# Substitutions in a minibinder designed against a DUF4404 family protein

The target was a DUF4404 family protein from Gammaproteobacteria.

Target sequence: MVGALDMQKSLAEELAALQEELARASAADPDLLTLVSHVVHDVTTLTAEPLNAGRGKLRARLEAQVGVFESDHPGIAAAIRRVVDALADLGI

Starting binder sequence: MSEKEIIKALVNFGLGILKIIFKVLLKGLKHADKKERKKLLKEFEEMEKQFEFYKEKAKDYDDEELKKLIKEAEKYIEKIIKEIN

Predicted complex (target, then binder):
């Protein structure tokens, strides 16, 4: 297990990786804008809620995004999974 | 890791992606029909509401960097909404 600073760094790194995958896919296929906006919304709303009873709902929403992207954009799906794992490591 | 640090990382992520989305919209906005535009508009309007909550968190933390990131993100959300309409 890594320290608290290392956990924050890991989340930031996984978010950067997700950002790259979304940017690449959106540039290649503008029709993905709705799906990309869902991911941005889900990730950014996590912290708007008190890190509280909404955790199960957030995980379910992010897992749904993995399912949406898994077939056609496995890189995005994998990056979302890693973000979910990083959040879980922080107790979110 | 503090709640503030997590929020800053997530807001910074959102801002980076919003900039990319806006750039893509400028190049290919007319690809979407009216139905698709309406769906996108609702999504970004919901995101705009969520950033009002972030704004209050930034005041509570008294964190100038977080305030700046949120303000910039709101600007991009507004730009995106305008381009969709």
């Amino acid at each position: 297990m890594v320290g608290a600073l290392d956990m924050q760094k890991s989340l930031a790194e996984e978010l950067a990786a997700l950002q790259e995958e979304l940017a690449r896919a959106s540039a290649a296929d503008p029709d993905l804008l709705t799906l990309v906006s869902h991911v941005v919304h889900d990730v950014t709303t996590l912290t708007a809620e008190p890190l509280n009873a909404g955790r199960g709902k957030l995980r379910a929403r992010l897992e749904a995004q993995v399912g949406v992207f898994e077939s056609d954009h496995p890189g995005i799906a994998a990056a979302i999974r890693r973000v979910v794992d990083a959040l879980a490591d922080l107790g979110i | 890791m503090s709640e503030k640090e997590i929020i800053k990382a997530l807001v910074n992520f959102g801002l980076g992606i919003l900039k990319i989305i806006f750039k893509v919209l400028l190049k290919g906005l007319k690809h979407a029909d009216k139905k698709e535009r309406k769906k996108l508009l609702k999504e970004f309007e919901e995101m705009e509401k969520q950033f009002e909550f972030y704004k209050e968190k930034a005041k509570d933390y008294d964190d100038e960097e977080l305030k700046k990131l949120i303000k910039e993100a709101e600007k991009y959300i507004e730009k995106i909404i305008k381009e969709i309409n």

All structures and outcomes described here were predicted computationally, and none was checked by experiment.

## 1. Leu10→His/Ile20→Leu/Glu46→Pro

This mutant greatly underperformed the starting design in silico and was discarded. Binder Leu10 and Ile20, in helix 1, had rested against target Thr47 and Ala23, respectively, while Glu46 only grazed target His41. The mutant could not be placed reliably on the target. Proline may have disrupted helix 2, although its effect was not isolated.

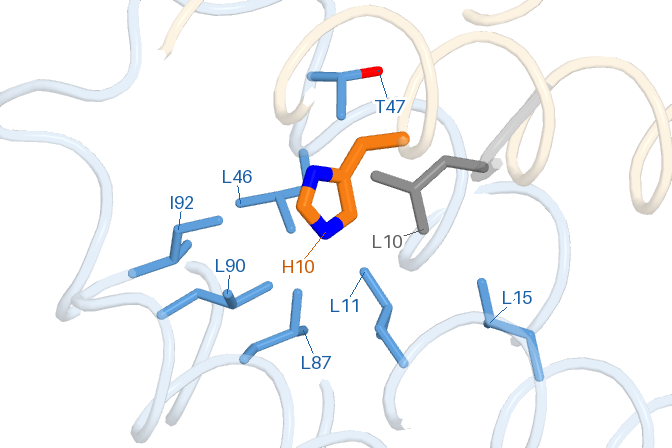
Leu10→His overlaid on the earlier pose, with the old side chain gray, the new one orange and target residues, including Leu46 and Thr47, blue. Throughout, dashed lines are the polar contacts of just the one model drawn; the text follows the consensus of the predictions, so the two can differ.

## 2. Glu5→His/Ile7→Leu/His31→Arg

These substitutions were predicted to be harmless but offered no gain, so the starting sequence remained the working design. Binder His5 kept the contact with target Gln8 and added a hydrogen bond to it, while neither Leu7 nor Arg31 engaged the target consistently. The binder shifted, gaining contacts at Ala9 and Ile20 but losing others at its N-terminus.

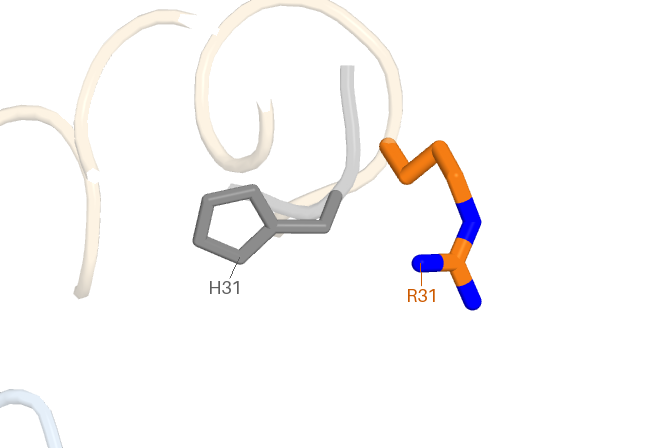
His31→Arg, with the old binder overlaid on the new pose and no target residue near enough to draw.

## 3. Leu10→Tyr/Val24→Leu/Gln50→Leu

The modelled interface improved, and this mutant became the working design. In a shifted pose, binder Tyr10 reached target Leu46 and Leu51 as well as Thr47. Leu24 added target Leu33 to its existing partners, Ser26 and Pro30, and position 50 moved from target Thr45 to His41 and Thr44. Larger or less polar side chains plausibly covered more of the target's nonpolar surface, but no single substitution could be credited.

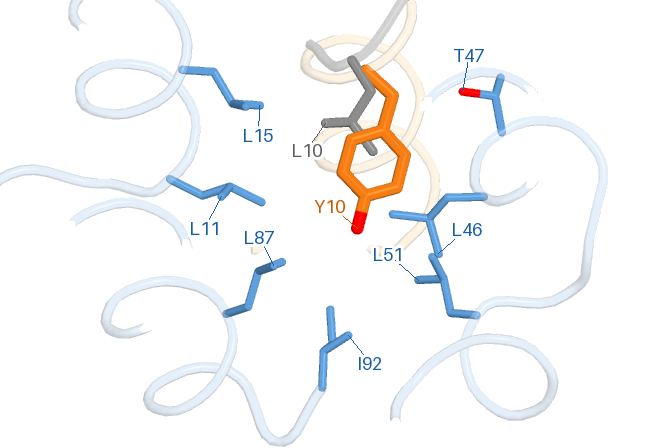
Leu10→Tyr among target residues including Leu46, Thr47 and Leu51.

## 4. Ala9→Trp/Tyr10→Trp/Phe13→Val

This combination was computed to be highly unfavorable. Binder Ala9 had sat against target Ala12, next to the Tyr10 site, and Phe13 had spanned target Leu15, Leu18, Gln19, Val39 and Val43. No dependable complex emerged for the mutant. Adjacent tryptophans may have crowded the interface, while valine was probably too small to replace the phenyl ring.

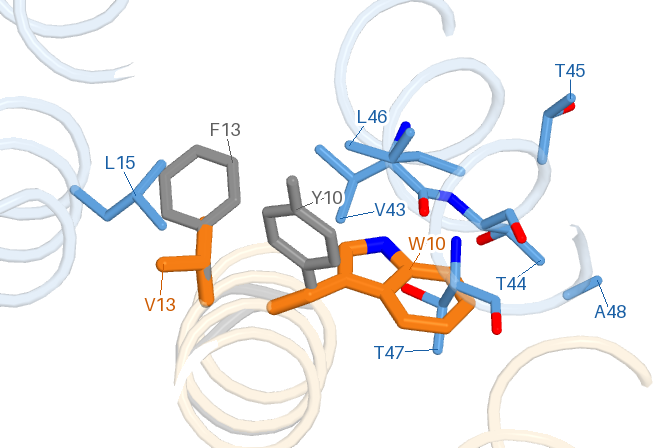
Tyr10→Trp/Phe13→Val overlaid on the earlier pose, near target Leu15, Val43, Leu46 and Thr47.

## 5. Tyr10→Leu/Glu43→Gln/Tyr54→Gln

The mutant was expected to be a weaker binder and was not retained. Binder Leu10 met target Val43 and Thr44 instead of Leu46, Thr47 and Leu51. Gln54 still hydrogen-bonded to target Thr44 but lost tyrosine's packing and its bond to that residue's backbone. Gln43 exchanged a hydrogen bond to target Ser37 for bonds to Thr34 and the Pro30 backbone, which apparently did not compensate.

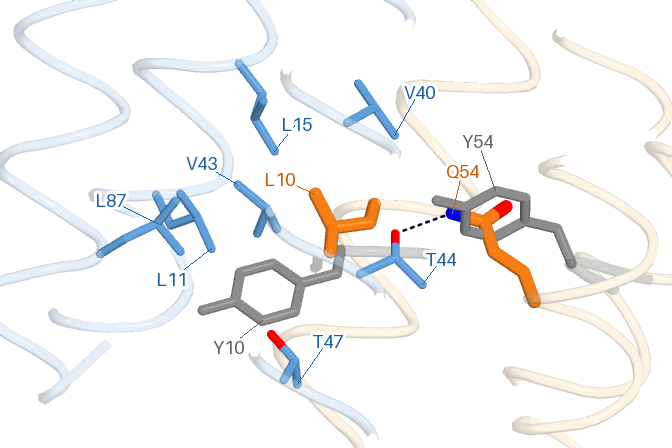
Tyr10→Leu/Tyr54→Gln beside target Val43, Thr44 and Thr47.

## 6. Met1→Phe/Gly16→Gln/Glu43→Tyr

Together, these changes were predicted to be very harmful. In the working design, Met1 lay against target Leu90, Gly16 skimmed target Gln19, and Glu43 hydrogen-bonded to target Ser37. Every replacement added bulk, but the mutant's binding mode was too uncertain to show whether crowding was responsible.

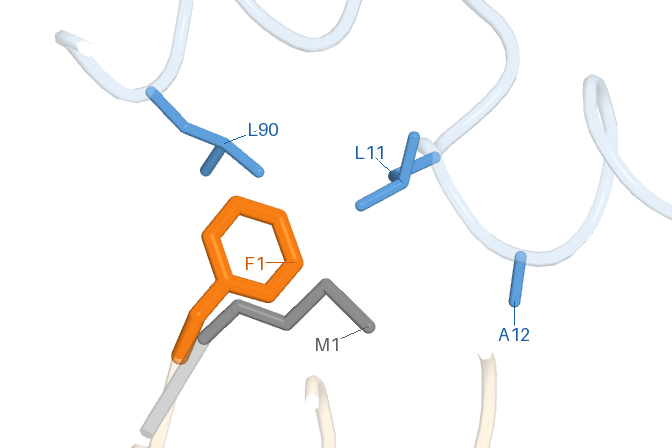
Met1→Phe overlaid on the earlier pose, with target Leu11, Ala12 and Leu90.

## 7. Glu3→Ala/Ile21→Val/Glu46→Phe

The modelled interface deteriorated sharply. Binder Ile21 had bridged target Leu33, Val36 and Val40, whereas valine, a carbon smaller, reached only Leu33. Ala3 largely withdrew from target Leu51. Phe46 gained packing against target His41, but binder Met47 left that residue for target Ser37. Thinner coverage of the target's aliphatic stripe may have contributed to the decline.

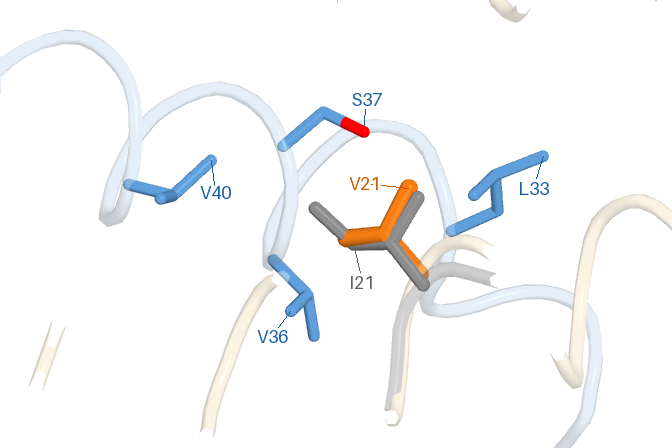
Ile21→Val facing target Leu33, Val36, Ser37 and Val40.

## 8. Glu3→Met/Leu18→Ile/Leu24→Arg

In silico, this mutant underperformed the working design by a wide margin. Binder Arg24 made only glancing contacts where leucine had nestled among target Ser26, Pro30 and Leu33, suggesting that a long, charged side chain suited this patch poorly. Met3 lost target Leu51. Ile18 preserved the contact with target Val40, although binder Ile21 no longer reached it.

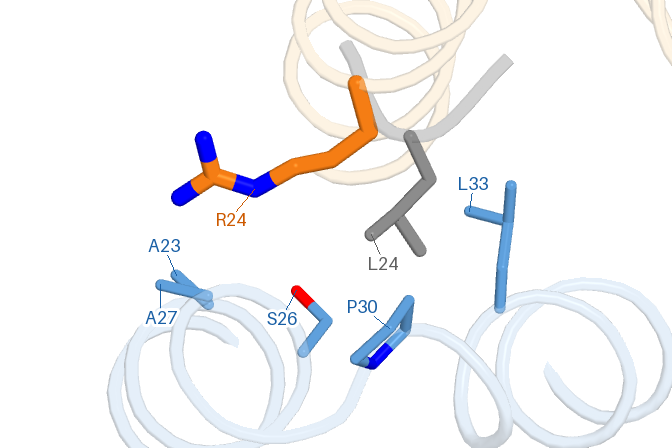
Leu24→Arg near target Ser26, Ala27, Pro30 and Leu33.

## 9. Ile17→Leu/Gly28→Glu/Phe53→His

This set was computed to be favorable and was adopted into the working design. Binder Ile17 had touched target Gln19 and Val40, whereas Leu17 settled among Val36, Val39 and Val40, a more uniformly hydrophobic environment. His53 retained ring packing against target Thr44 and Ala48 and formed a hydrogen bond to Thr47, which a phenyl ring cannot supply. Glu28 merely brushed target Pro30, although replacing glycine may have steadied helix 1. These contributions were not separated.

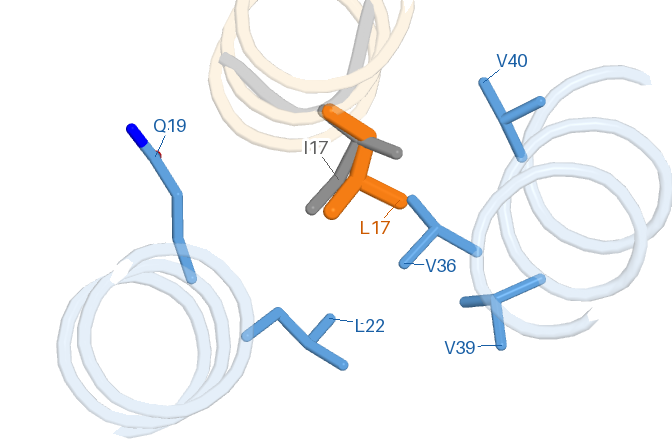
Ile17→Leu with target Gln19, Leu22, Val36, Val39 and Val40.

## 10. Leu17→Gln/Leu40→Ser/His53→Phe

A much weaker binder was expected from these substitutions. Binder Gln17 left target Val36 and Val39 for Gln19 and Leu22 while keeping Val40, and Phe53 gave up the hydrogen bond to target Thr47. Position 40 had no persistent target contact in either form. Placing an amide in the hydrophobic center and removing the bond at position 53 were both plausible costs.

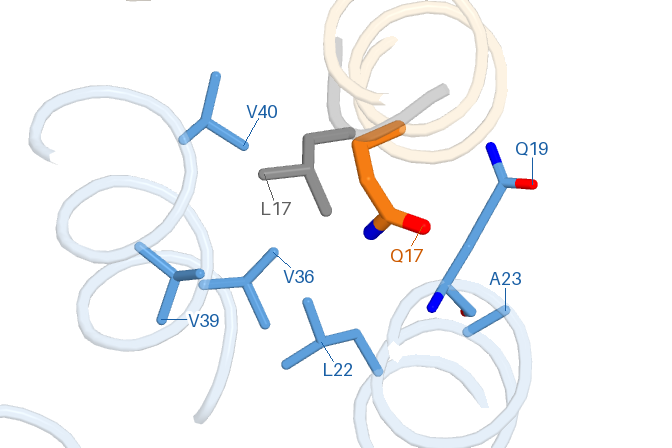
Leu17→Gln among target residues including Gln19, Leu22, Val36 and Val40.

## 11. Glu3→Thr/Leu50→Gln/Tyr54→Ser

These replacements were predicted to be severely harmful. Binder Glu3 had leaned on target Leu51, Leu50 had covered target His41 and Thr44, and Tyr54 had both packed against and hydrogen-bonded to that threonine. The mutant's placement was unreliable, but a polar residue at 50 and a short one at 54 could have loosened helix 2 from the target.

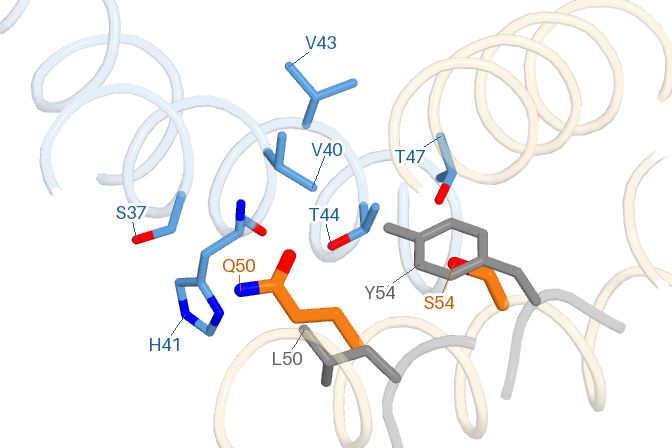
Leu50→Gln/Tyr54→Ser near target Val40, His41, Thr44 and Thr47.

## 12. Leu25→Ala/Leu40→Ala/Tyr54→Glu

The mutant markedly underperformed in silico. Binder Glu54 still touched target Thr44 but made none of tyrosine's hydrogen bonds. The pose shifted, separating binder Tyr10 from target Leu46 and binder Phe13 from target Leu18, although both found other partners. Positions 25 and 40 had little or no target contact before or after, so any cost of the alanines probably arose within the binder.

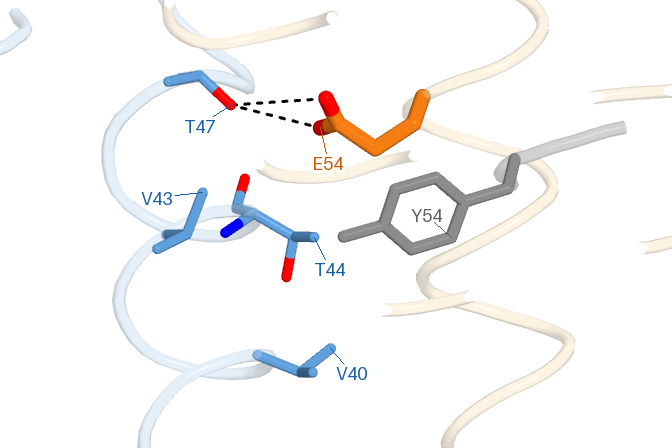
Tyr54→Glu beside target Val40, Val43, Thr44 and Thr47.

## 13. Tyr10→Lys/Asn12→Leu/His53→Phe

The computed effect was strongly unfavorable. Binder Tyr10 had by this stage lain among target Leu15, Leu46 and Leu58; lysine instead hydrogen-bonded to the Leu46 backbone and rested on Thr47. Leu12 took over target Ala12 from binder Ala9, and Phe53 again lacked the bond to target Thr47. A charged side chain was probably a poor match for the leucine cluster, although the change at 53 confounded this reading.

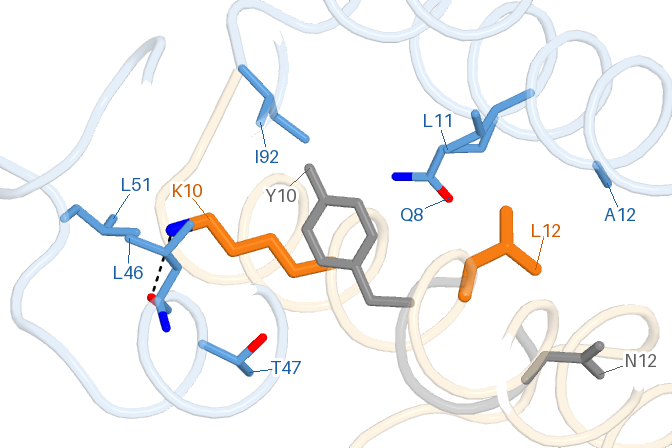
Tyr10→Lys/Asn12→Leu near target Leu11, Ala12, Leu46 and Thr47.

## 14. Ile6→Val/Leu25→Phe/Leu50→Val

Here the modelled interface deteriorated substantially. Binder Val6 contacted target Leu51 in place of Ile92, and Val50 scarcely reached target His41 and Thr44, which leucine had covered. Phe25 made fuller contact with target Leu33, but the mutant lost the hydrogen bond from Glu43 to target Ser37. Valine's shorter reach and lower helix propensity may both have mattered.

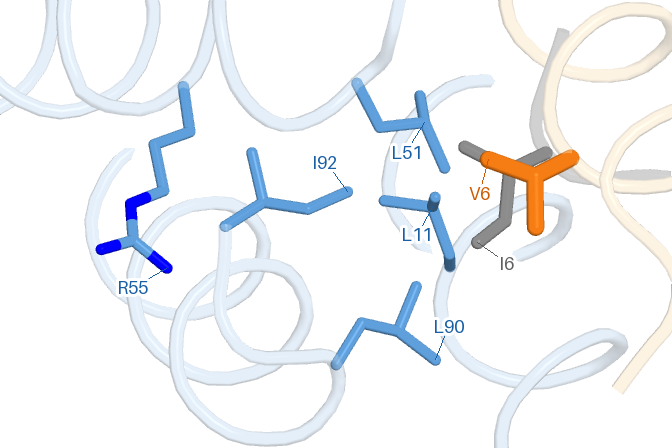
Ile6→Val among target residues including Leu11, Leu51, Leu90 and Ile92.

## 15. Glu3→Tyr/Leu25→Lys/Lys57→Glu

This mutant was expected to bind far more weakly, and no credible arrangement on the target was found. Binder Glu3 had contacted target Leu51, while Leu25 and Lys57 had been only marginally in touch with target Leu33 and Thr47, respectively. These modest contacts did not explain so large a decline.

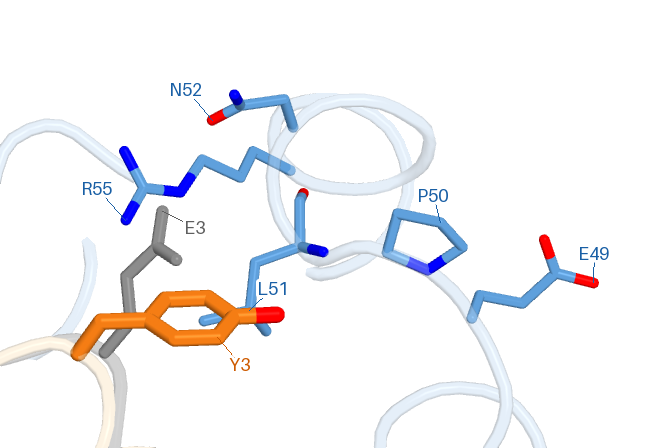
Glu3→Tyr overlaid on the earlier pose, near target Pro50, Leu51 and Arg55.

## 16. Asn12→His/Gly14→Tyr/Tyr54→His

The combination was predicted to be highly harmful, and its bound geometry remained uncertain. Binder Gly14 had lain close to target Val40 and Val43, where there may have been no room for tyrosine. His54 may also have been too short to reproduce the hydrogen bonds to target Thr44. Asn12 had only skirted target Gln19.

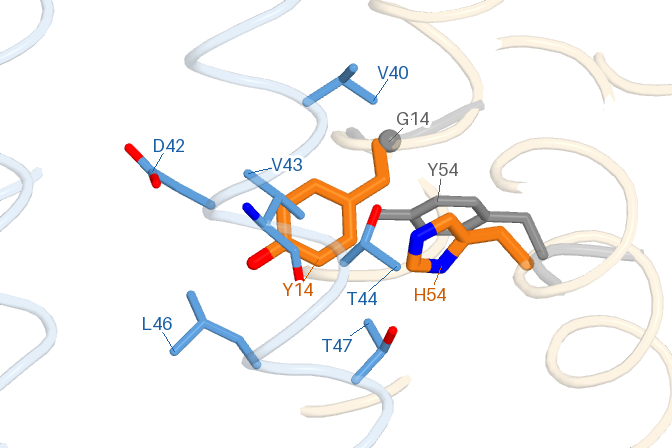
Gly14→Tyr/Tyr54→His overlaid on the earlier pose, near target Val40, Val43 and Thr44.

## 17. Ile20→Tyr/Leu25→Ile/Glu28→Ser

Relative to the working design, this mutant underperformed heavily in silico. Binder Tyr20 kept target Leu22 but traded Ala23 for Leu32 and Val36. Ile25 packed against target Leu33, and Ser28 lost a faint contact with target Pro30. Elsewhere, helix 1 gained target Val83 and Leu87 while surrendering contacts with Ala12, Gln19 and Ser26, suggesting that the new packing came at the expense of the existing fit.

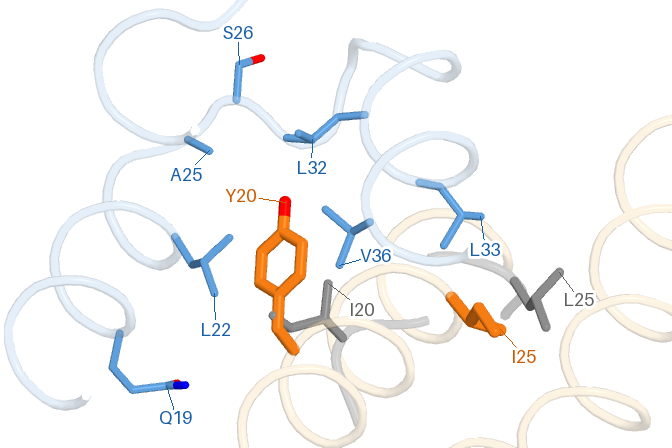
Ile20→Tyr/Leu25→Ile beside target Leu22, Leu32, Leu33 and Val36.

## 18. Tyr10→Val/Ile20→Asp/Lys39→His

These substitutions were predicted to be helpful and were carried into the working design. Binder Val10 fitted against target Val43, Leu46 and Thr47, relinquishing tyrosine's reach to Leu15 and Leu58. Asp20 gave up packing with target Leu22 and Ala23, and His39 only grazed target Thr34. However, binder Phe13 and Leu17 now met target Leu22 instead of Val39, and Ile6 gained target Leu11. Smaller side chains may have let helix 1 seat differently, although the contacts did not clearly account for the gain.

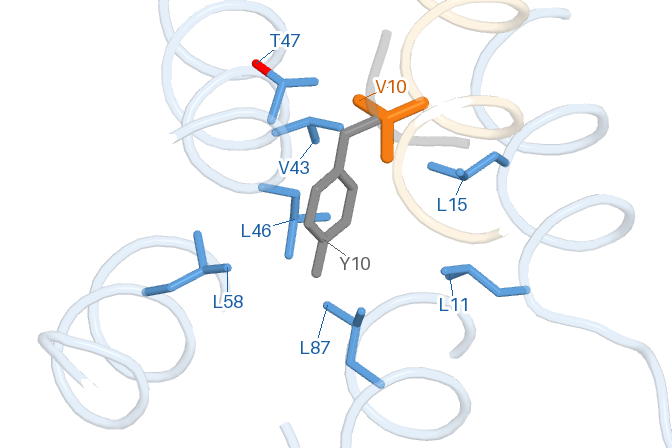
Tyr10→Val among target residues including Leu15, Val43, Leu46 and Thr47.

## 19. Phe13→Asn/Asp33→Ser/Glu43→Leu

The modelled interface deteriorated, and the mutant was set aside. In a shifted pose, binder Asn13 hydrogen-bonded to the backbone of target Ala12 and touched Leu15 and Ala16, but abandoned Leu18, Gln19, Leu22 and Val43. Leu43 kept its predecessor's packing without the hydrogen bond to target Thr34, and binder loop position 33 stayed out of the interface. Loss of the broadly packed phenyl ring was a likely contributor.

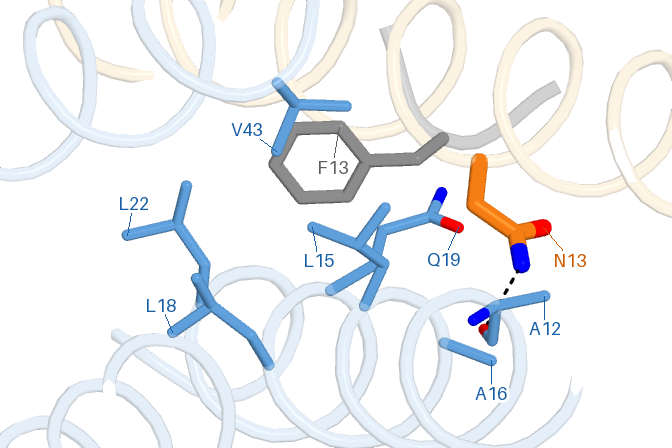
Phe13→Asn near target Ala12, Leu15, Leu18, Leu22 and Val43.

## Final design and interface preferences

Mutant 18 was the best design overall and far outperformed the starting design in silico, with a confidently predicted interface. It carried Leu10→Val/Ile17→Leu/Ile20→Asp/Val24→Leu/Gly28→Glu/Lys39→His/Gln50→Leu/Phe53→His.

Final binder sequence: MSEKEIIKAVVNFGLGLLKDIFKLLLKELKHADKKERKHLLKEFEEMEKLFEHYKEKAKDYDDEELKKLIKEAEKYIEKIIKEIN

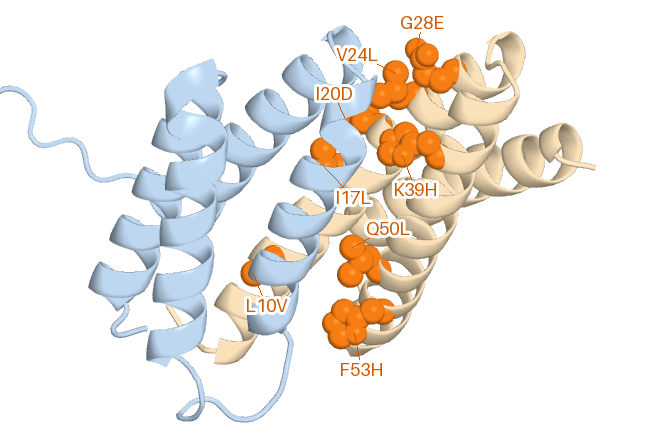
The final complex, with the target pale blue, the binder pale orange and side chains that differ from the start as orange spheres.

The predictions favored a continuous hydrophobic face on binder helix 1, laid against the target's leucine- and valine-rich helices. Phe13 formed its center, supported by Ile6, Leu17, Ile21 and Leu24. Position 10 appeared in improved designs as both tyrosine and valine, suggesting that its fit depended on context more than on size. Position 20 tolerated aspartate.

On helix 2, the favored arrangement combined packing with hydrogen bonds to the target's threonines. Binder Leu50 covered target Val40, His41 and Thr44, while binder Glu43, His53 and Tyr54 bonded to target Thr34, Thr47 and Thr44, respectively. Every mutant that replaced Phe13, Glu43 or Tyr54 underperformed, as did every one that replaced Glu3, which lay against target Leu51.

Because substitutions were always made in groups, these preferences remained inferences. The predictions argued against charge at binder positions 10 and 24, a polar residue at 17, shorter side chains at 6, 21 and 50, bulky replacements for Ala9, Gly14 or Gly16, and proline within helix 2.